Variants of a minibinder against a Trebonia DUF4242 protein

The target was the DUF4242 domain-containing protein from Trebonia, or possibly one domain of it.

Target sequence: MADKITYYAIIDDSSSLEHPAGVIRRIENDEREIDEVFSRNLTWEFSSLLYSAEHGDLTNDFTVITEDEATQVIERIRAESVDPE

Starting binder sequence: SLNKKIKEIFKIAKIMAIILMESGLSDKEKKEGLKIIKDFLKKKMKKVVKDKKKLKRDLNAIEEVIDNLAKQGATKEQLLDALNYLARKMTN

Folding the sequences together gives this model.
Amino acid sequence: MADKITYYAIIDDSSSLEHPAGVIRRIENDEREIDEVFSRNLTWEFSSLLYSAEHGDLTNDFTVITEDEATQVIERIRAESVDPE
Amino acid sequence: SLNKKIKEIFKIAKIMAIILMESGLSDKEKKEGLKIIKDFLKKKMKKVVKDKKKLKRDLNAIEEVIDNLAKQGATKEQLLDALNYLARKMTN
Repeated sequence: MADKITYYAIIDDSSSLEHPAGVIRRIENDEREIDEVFSRNLTWEFSSLLYSAEHGDLTNDFTVITEDEATQVIERIRAESVDPE
Repeated sequence: SLNKKIKEIFKIAKIMAIILMESGLSDKEKKEGLKIIKDFLKKKMKKVVKDKKKLKRDLNAIEEVIDNLAKQGATKEQLLDALNYLARKMTN
């Protein structure tokens, strides 16, 4: 069985679709589902954010984006984390 | 009811998590403690969930989330958040 991966831009009060706060990926198939955020540790880490927003607990906006768009956000985070100044 | 039983299982797991994370144990010992919590959850869920398809999804979720937390070196708050997520997911 093949995994389906959907990418989401994280948009909060200080960010936008052009400059998202971060990226989440949802990995799922018939037997499993996990949401992961790309962290400042430069790794994918478990996150409850999207699930919480879907159930009305958060006001963050999440927008489906392409893999290429997710890569752009990831590379920006990498650049900011290595030597931001 | 099934949801009540699941909520009770996760209430116990959250108590175990608080004791573990406030313990002052080493990182290695905390990872072993996370494995104990994972095994407790899996064992208890096997006893209460009769639908084989639901059980498989629940066990996979428990395994994957807790293994992810162990790998990343999760904080107490992250572990408790993850347990709340699992409980909510399994009672919906």

All structures and outcomes here were computed rather than measured, so every effect on binding is a prediction.

Trial 1 made M45I and R57K in the binder, and predicted affinity fell relative to the starting design, which remained the incumbent, or best design so far. Binder M45, in helix 2, had no steady target contact. R57, in helix 3, had hydrogen-bonded to the backbone of target N29 and D30 and rested against E31. Lysine keeps the charge but offers fewer hydrogen-bonding groups, which may explain why the variant could not be placed reliably on the target.

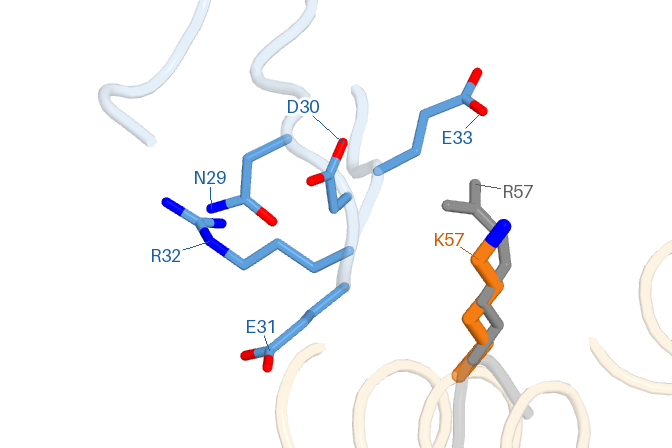
R57K near target N29, D30 and E31, with the old side chain gray, the new one orange and target residues blue. Throughout, dashed lines are the polar contacts of just the one model drawn; the discussion ignores those that don't recur across predictions.

Trial 2, R57P with N92R, was dropped, with far worse predicted binding. Binder N92, at the chain's end, had only grazed target Y51 and H55. Proline removed the arginine that reached the target backbone, and it also tends to disrupt helices, making it the likelier reason that no convincing complex emerged.

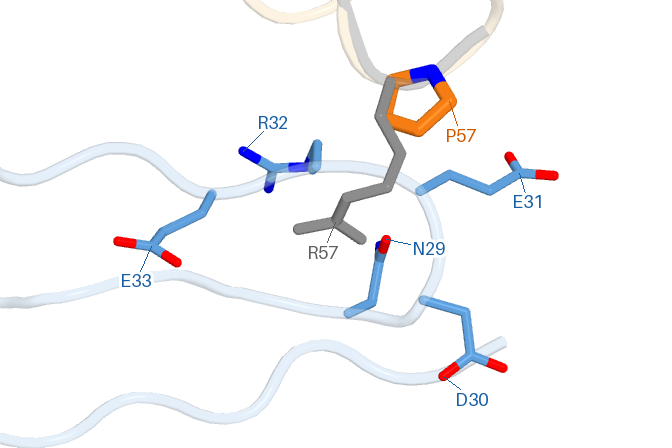
R57P, overlaid on the earlier design's pose, near target N29, D30 and E31.

Trial 3 changed helix 4 with Y85R and K89V, and the computed verdict was strongly destabilizing for binding. Binder Y85 had lain against target F46, S48 and Y51, while K89 had formed a salt bridge with target E33. Arginine is a poor substitute for an aromatic ring and valine cannot pair with an acid, so either could have left the binding arrangement so uncertain.

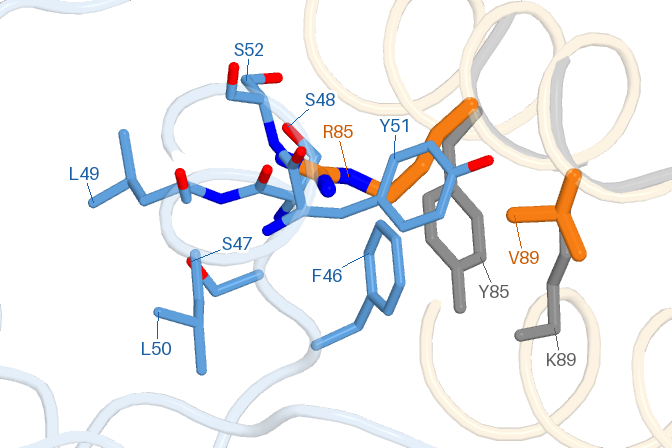
Y85R and K89V, overlaid on the earlier pose, near target F46, S48 and Y51.

In trial 4, the A82T and R88P variant was expected to bind far worse. Binder A82 had packed against target F46, and R88 had contacted target Y51 and H55 and paired with D57. The new contacts could not be established, but proline probably disturbed helix 4, and the branched threonine may have crowded F46.

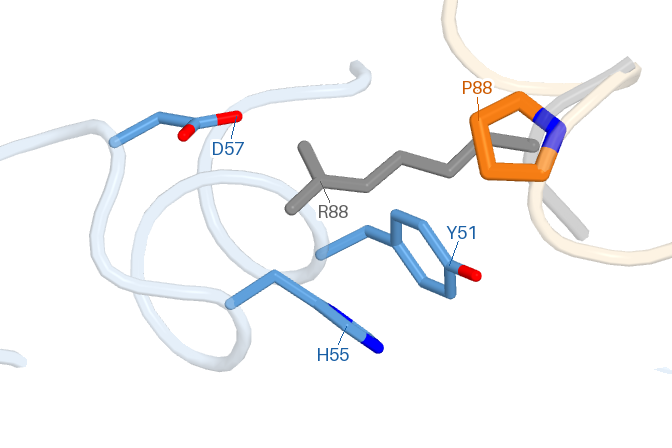
R88P, overlaid on the earlier pose, near target Y51, H55 and D57.

Trial 5 combined R57K with A82S and left predicted affinity greatly diminished, with no dependable placement of the binder. The loss exceeded that of trial 1, which shared R57K. This hinted that a polar hydroxyl at binder position 82 was unwelcome beside the ring of target F46, although serine was never tested alone.

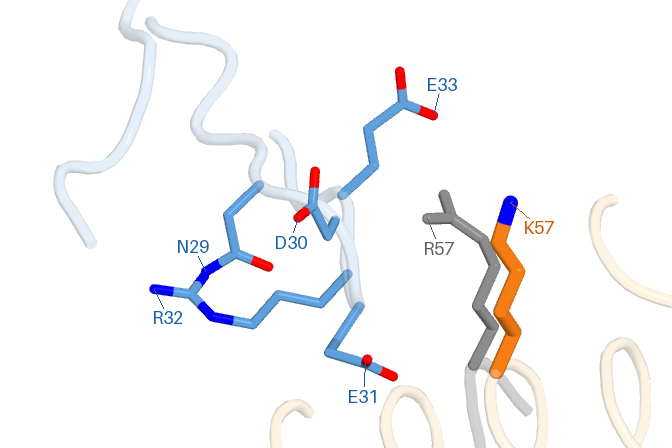
R57K beside target residues N29 to E33.

With D81H and R88L in trial 6, modelled affinity fell steeply. Binder D81, in helix 4, had hydrogen-bonded to target S48, and a carboxylate suits that hydroxyl well. Leucine could reproduce neither the salt bridge from R88 to target D57 nor its hydrogen bond to the H55 backbone. Without a reliable complex, either mutation remained suspect.

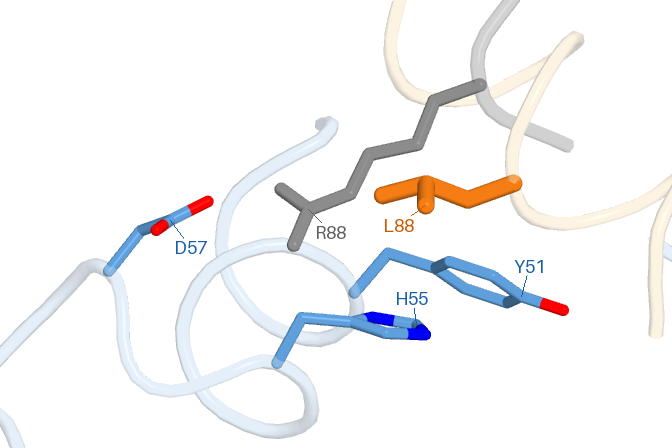
R88L near target Y51, H55 and D57.

Trial 7, E64D with A82G, was a keeper: it was predicted to bind far better and became the incumbent. In helix 3, binder E64 had packed against target R32 and I34 and formed a salt bridge with R32. The shorter aspartate kept only the bridge, while binder N60 newly settled against R32. Glycine at 82 merely brushed target F46. Smaller side chains may have let the helices seat more comfortably, but the contacts alone did not explain so large a gain.

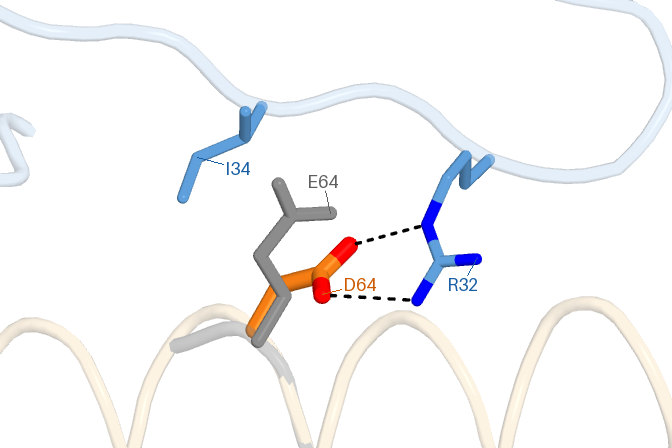
E64D beside target R32 and I34.

Trial 8 added V65I and K89H to that incumbent, and the prediction judged them severely destabilizing for binding. No trustworthy complex was obtained. Binder V65, in helix 3, had touched target F46, where an extra methyl group may not have fitted. Histidine, shorter than lysine and mostly neutral, was unlikely to preserve the salt bridge to target E33.

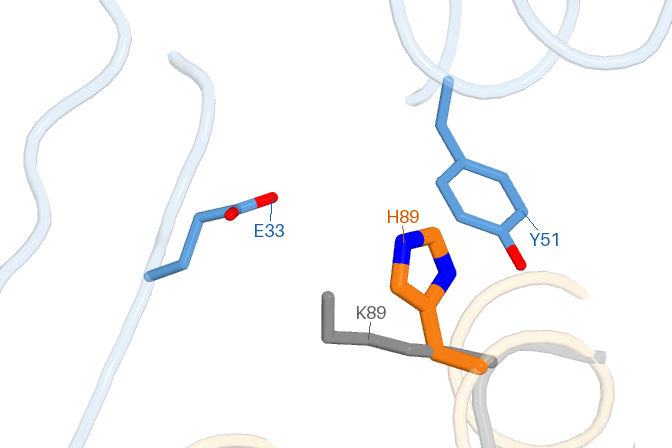
K89H, overlaid on the earlier pose, near target E33 and Y51.

The K56L and K89G variant of trial 9 probably bound far worse, according to the prediction. Binder K56, in helix 3, had leaned on target E31, an acidic loop residue better matched by lysine than leucine. Glycine removed the partner of target E33 and may have loosened helix 4. The binder's position was left unresolved.

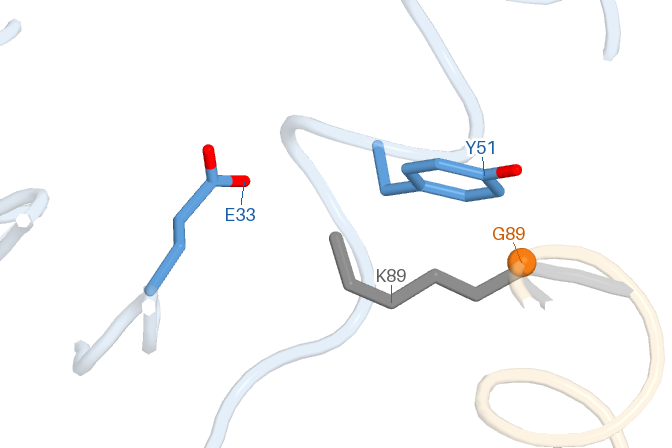
K89G, overlaid on the earlier pose, near target E33 and Y51.

After L69F and Y85I in trial 10, computed affinity was much diminished versus the incumbent. Binder L69 and Y85 had met target F46 from helices 3 and 4 respectively. Phenylalanine added bulk on one side while isoleucine removed a broad ring on the other, plausibly spoiling the fit, though no clear arrangement emerged to confirm it.

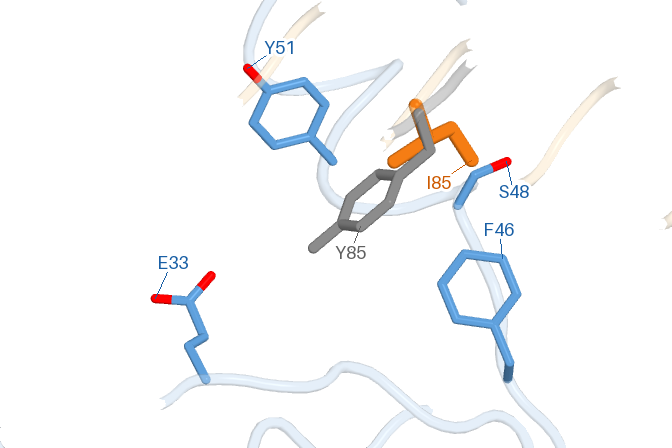
Y85I, overlaid on the earlier pose, near target F46, S48 and Y51.

For N68T with D81Y in trial 11, predicted affinity fell sharply. Binder N68, in helix 3, had hydrogen-bonded to target E36 and the F46 backbone. Threonine may have been too short to do so, and tyrosine too large for the place D81 held beside target S48. The modelled complex was too uncertain to tell.

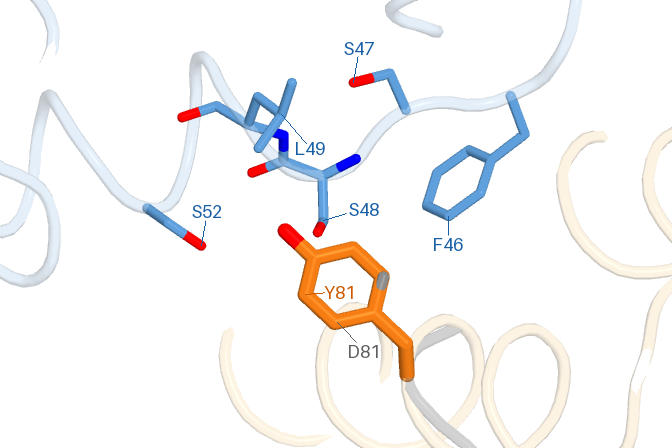
D81Y, overlaid on the earlier pose, near target S47, S48 and L49.

Trial 12, Q72I with G82Y, was discarded for far weaker predicted binding. Binder Q72, in helix 3, had lain along target E45 and hydrogen-bonded to the F46 backbone, a bond that an isoleucine side chain cannot make. Tyrosine at 82 probably needed more room than existed beside F46. The variant found no settled position.

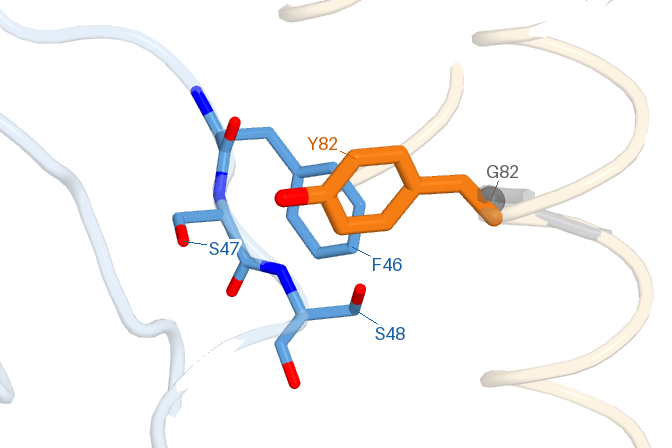
G82Y, overlaid on the earlier pose, near target F46, S47 and S48.

Trial 13 introduced N68F and K89M, and the modelled verdict was heavily destabilizing for binding, with no credible complex. Methionine resembles lysine in length but lacks the charge that paired with target E33. Phenylalanine gave up the hydrogen bonds of binder N68 and may have been too bulky near target E36 and F46.

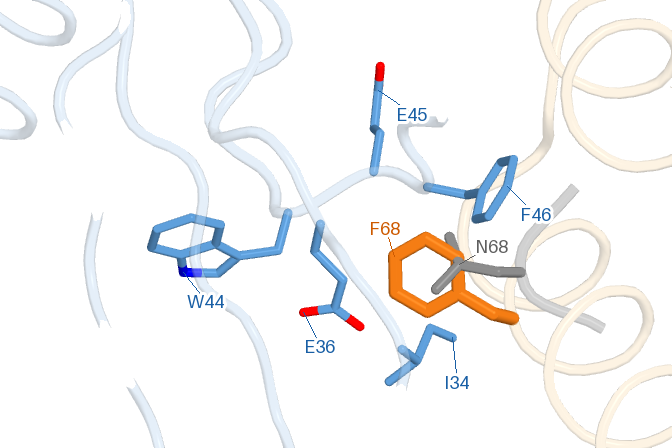
N68F near target I34, E36 and F46.

In trial 14, the L55Q and N68A variant was expected to bind better, and it became the incumbent. Binder position 55, in helix 3, made no steady target contact before or after. Alanine at 68 lost the asparagine's hydrogen bonds and only skimmed target I34 and F46. Those bonds were apparently dispensable, perhaps because they scarcely repaid the cost of stripping water from the amide. The contacts gave no clear reason for the gain.

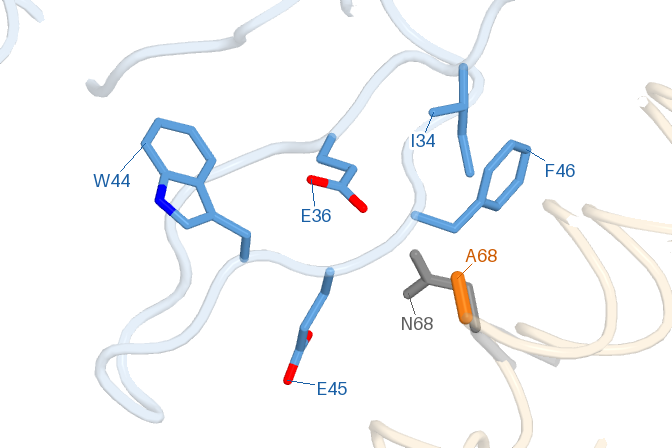
N68A near target I34, E36 and F46.

With A68L and R88S in trial 15, predicted affinity improved over the incumbent, and both mutations were carried forward. Binder L68 packed against target I34, E36, E45 and F46, covering a strand surface that alanine had hardly reached. Serine at 88 gave up the salt bridge to target D57 but stayed against Y51, hydrogen-bonding to it through both side chain and backbone. The backbone of binder K89 also gained a hydrogen bond to Y51. The added packing, the new bonds or both could have helped.

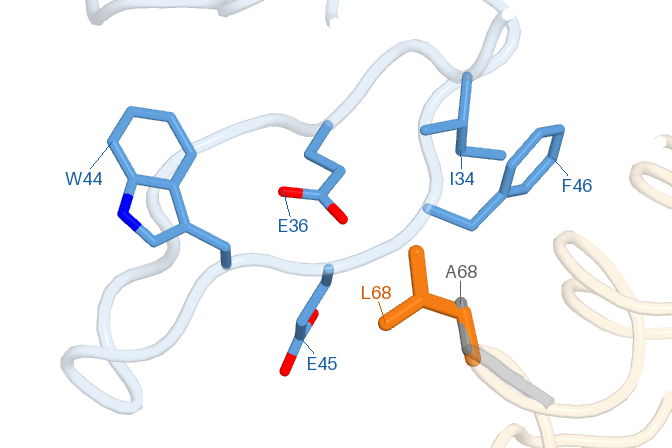
A68L near target I34, E36, E45 and F46.

For D64E with S88K in trial 16, predicted affinity fell far below the incumbent's. Binder E64 kept the salt bridge to target R32 and packed against it, but binder N60 lost its own packing there, reversing the change seen in trial 7. Lysine at 88 made only glancing contact with target Y51, and the hydrogen bonds to Y51 from binder positions 88 and 89 disappeared. The longer side chains may each have hindered a neighbour's contact.

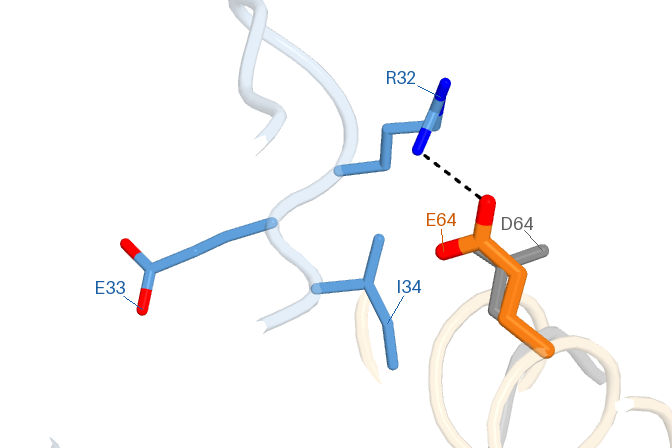
D64E beside target R32, E33 and I34.

Trial 17, G82Y with Y85N, was dropped, its computed binding far worse and its placement doubtful. Asparagine removed the binder ring that had covered target F46, S48 and Y51. A tyrosine one helical turn earlier did not compensate, and may have crowded F46 where glycine had left room.

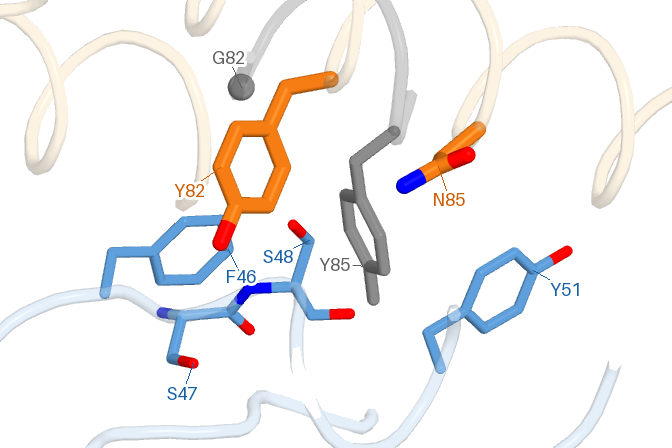
G82Y and Y85N near target F46, S48 and Y51.

Trial 18 made V65G and L69I, and the predicted effect was strongly destabilizing for binding. Both binder residues had pressed against target F46. Glycine removed one side chain and isoleucine reshaped the other, and both favor helices less than the residues they replaced. Poorer enclosure of F46 was a reasonable inference, though no reliable structure showed it.

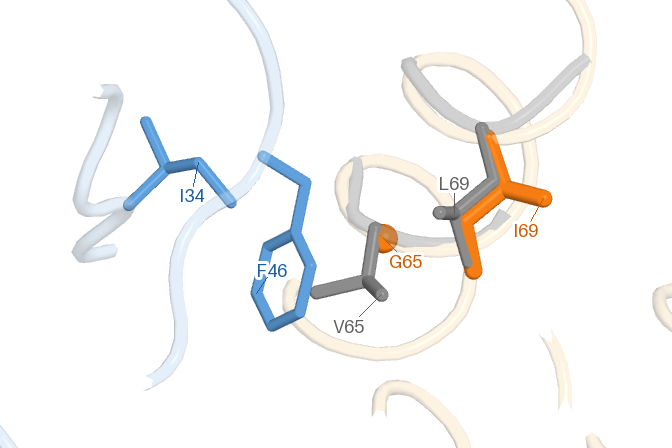
V65G and L69I, overlaid on the earlier pose, near target I34 and F46.

The best design overall came from trial 15 and carried L55Q, E64D, N68L, A82G and R88S relative to the start. It was predicted to bind far better than the starting design, with a confidently modelled interface.

Final binder sequence: SLNKKIKEIFKIAKIMAIILMESGLSDKEKKEGLKIIKDFLKKKMKKVVKDKKKQKRDLNAIEDVIDLLAKQGATKEQLLDGLNYLASKMTN

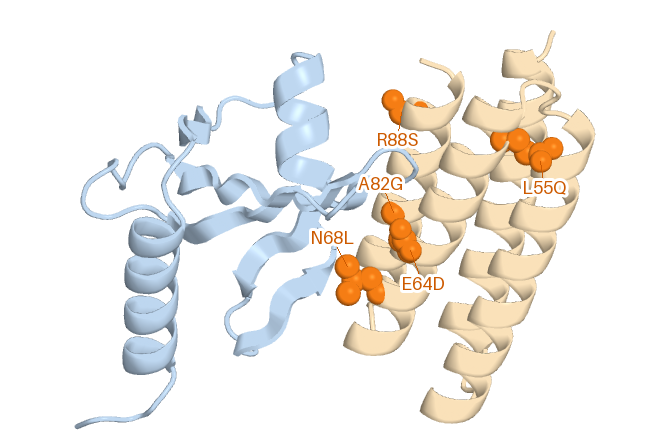
The whole final complex, with the target pale blue, the binder pale orange and side chains that differ from the start as orange spheres.

The predictions favored a binder that surrounded target F46 with V65, L68, L69 and the ring of Y85, while glycine at 82 left room. Polar contacts bordered this patch. Binder K56, R57 and N60 met the target loop at D30 and E31, the short acid D64 paired with target R32, and K89 paired with target E33. Binder Q72 hydrogen-bonded to the target F46 backbone, D81 to target S48, the small S88 to target Y51, and N92 to target Y51 and H55.

Because mutations came in pairs, preferences at single positions remained inferences. The predictions disfavored variants that put proline in the contacting helices, enlarged position 82, replaced R57 or Y85, removed the charge at 89, or reshaped V65 and L69. They did allow some polar contacts to be traded away, favoring a design with leucine at 68 and short side chains at 64, 82 and 88.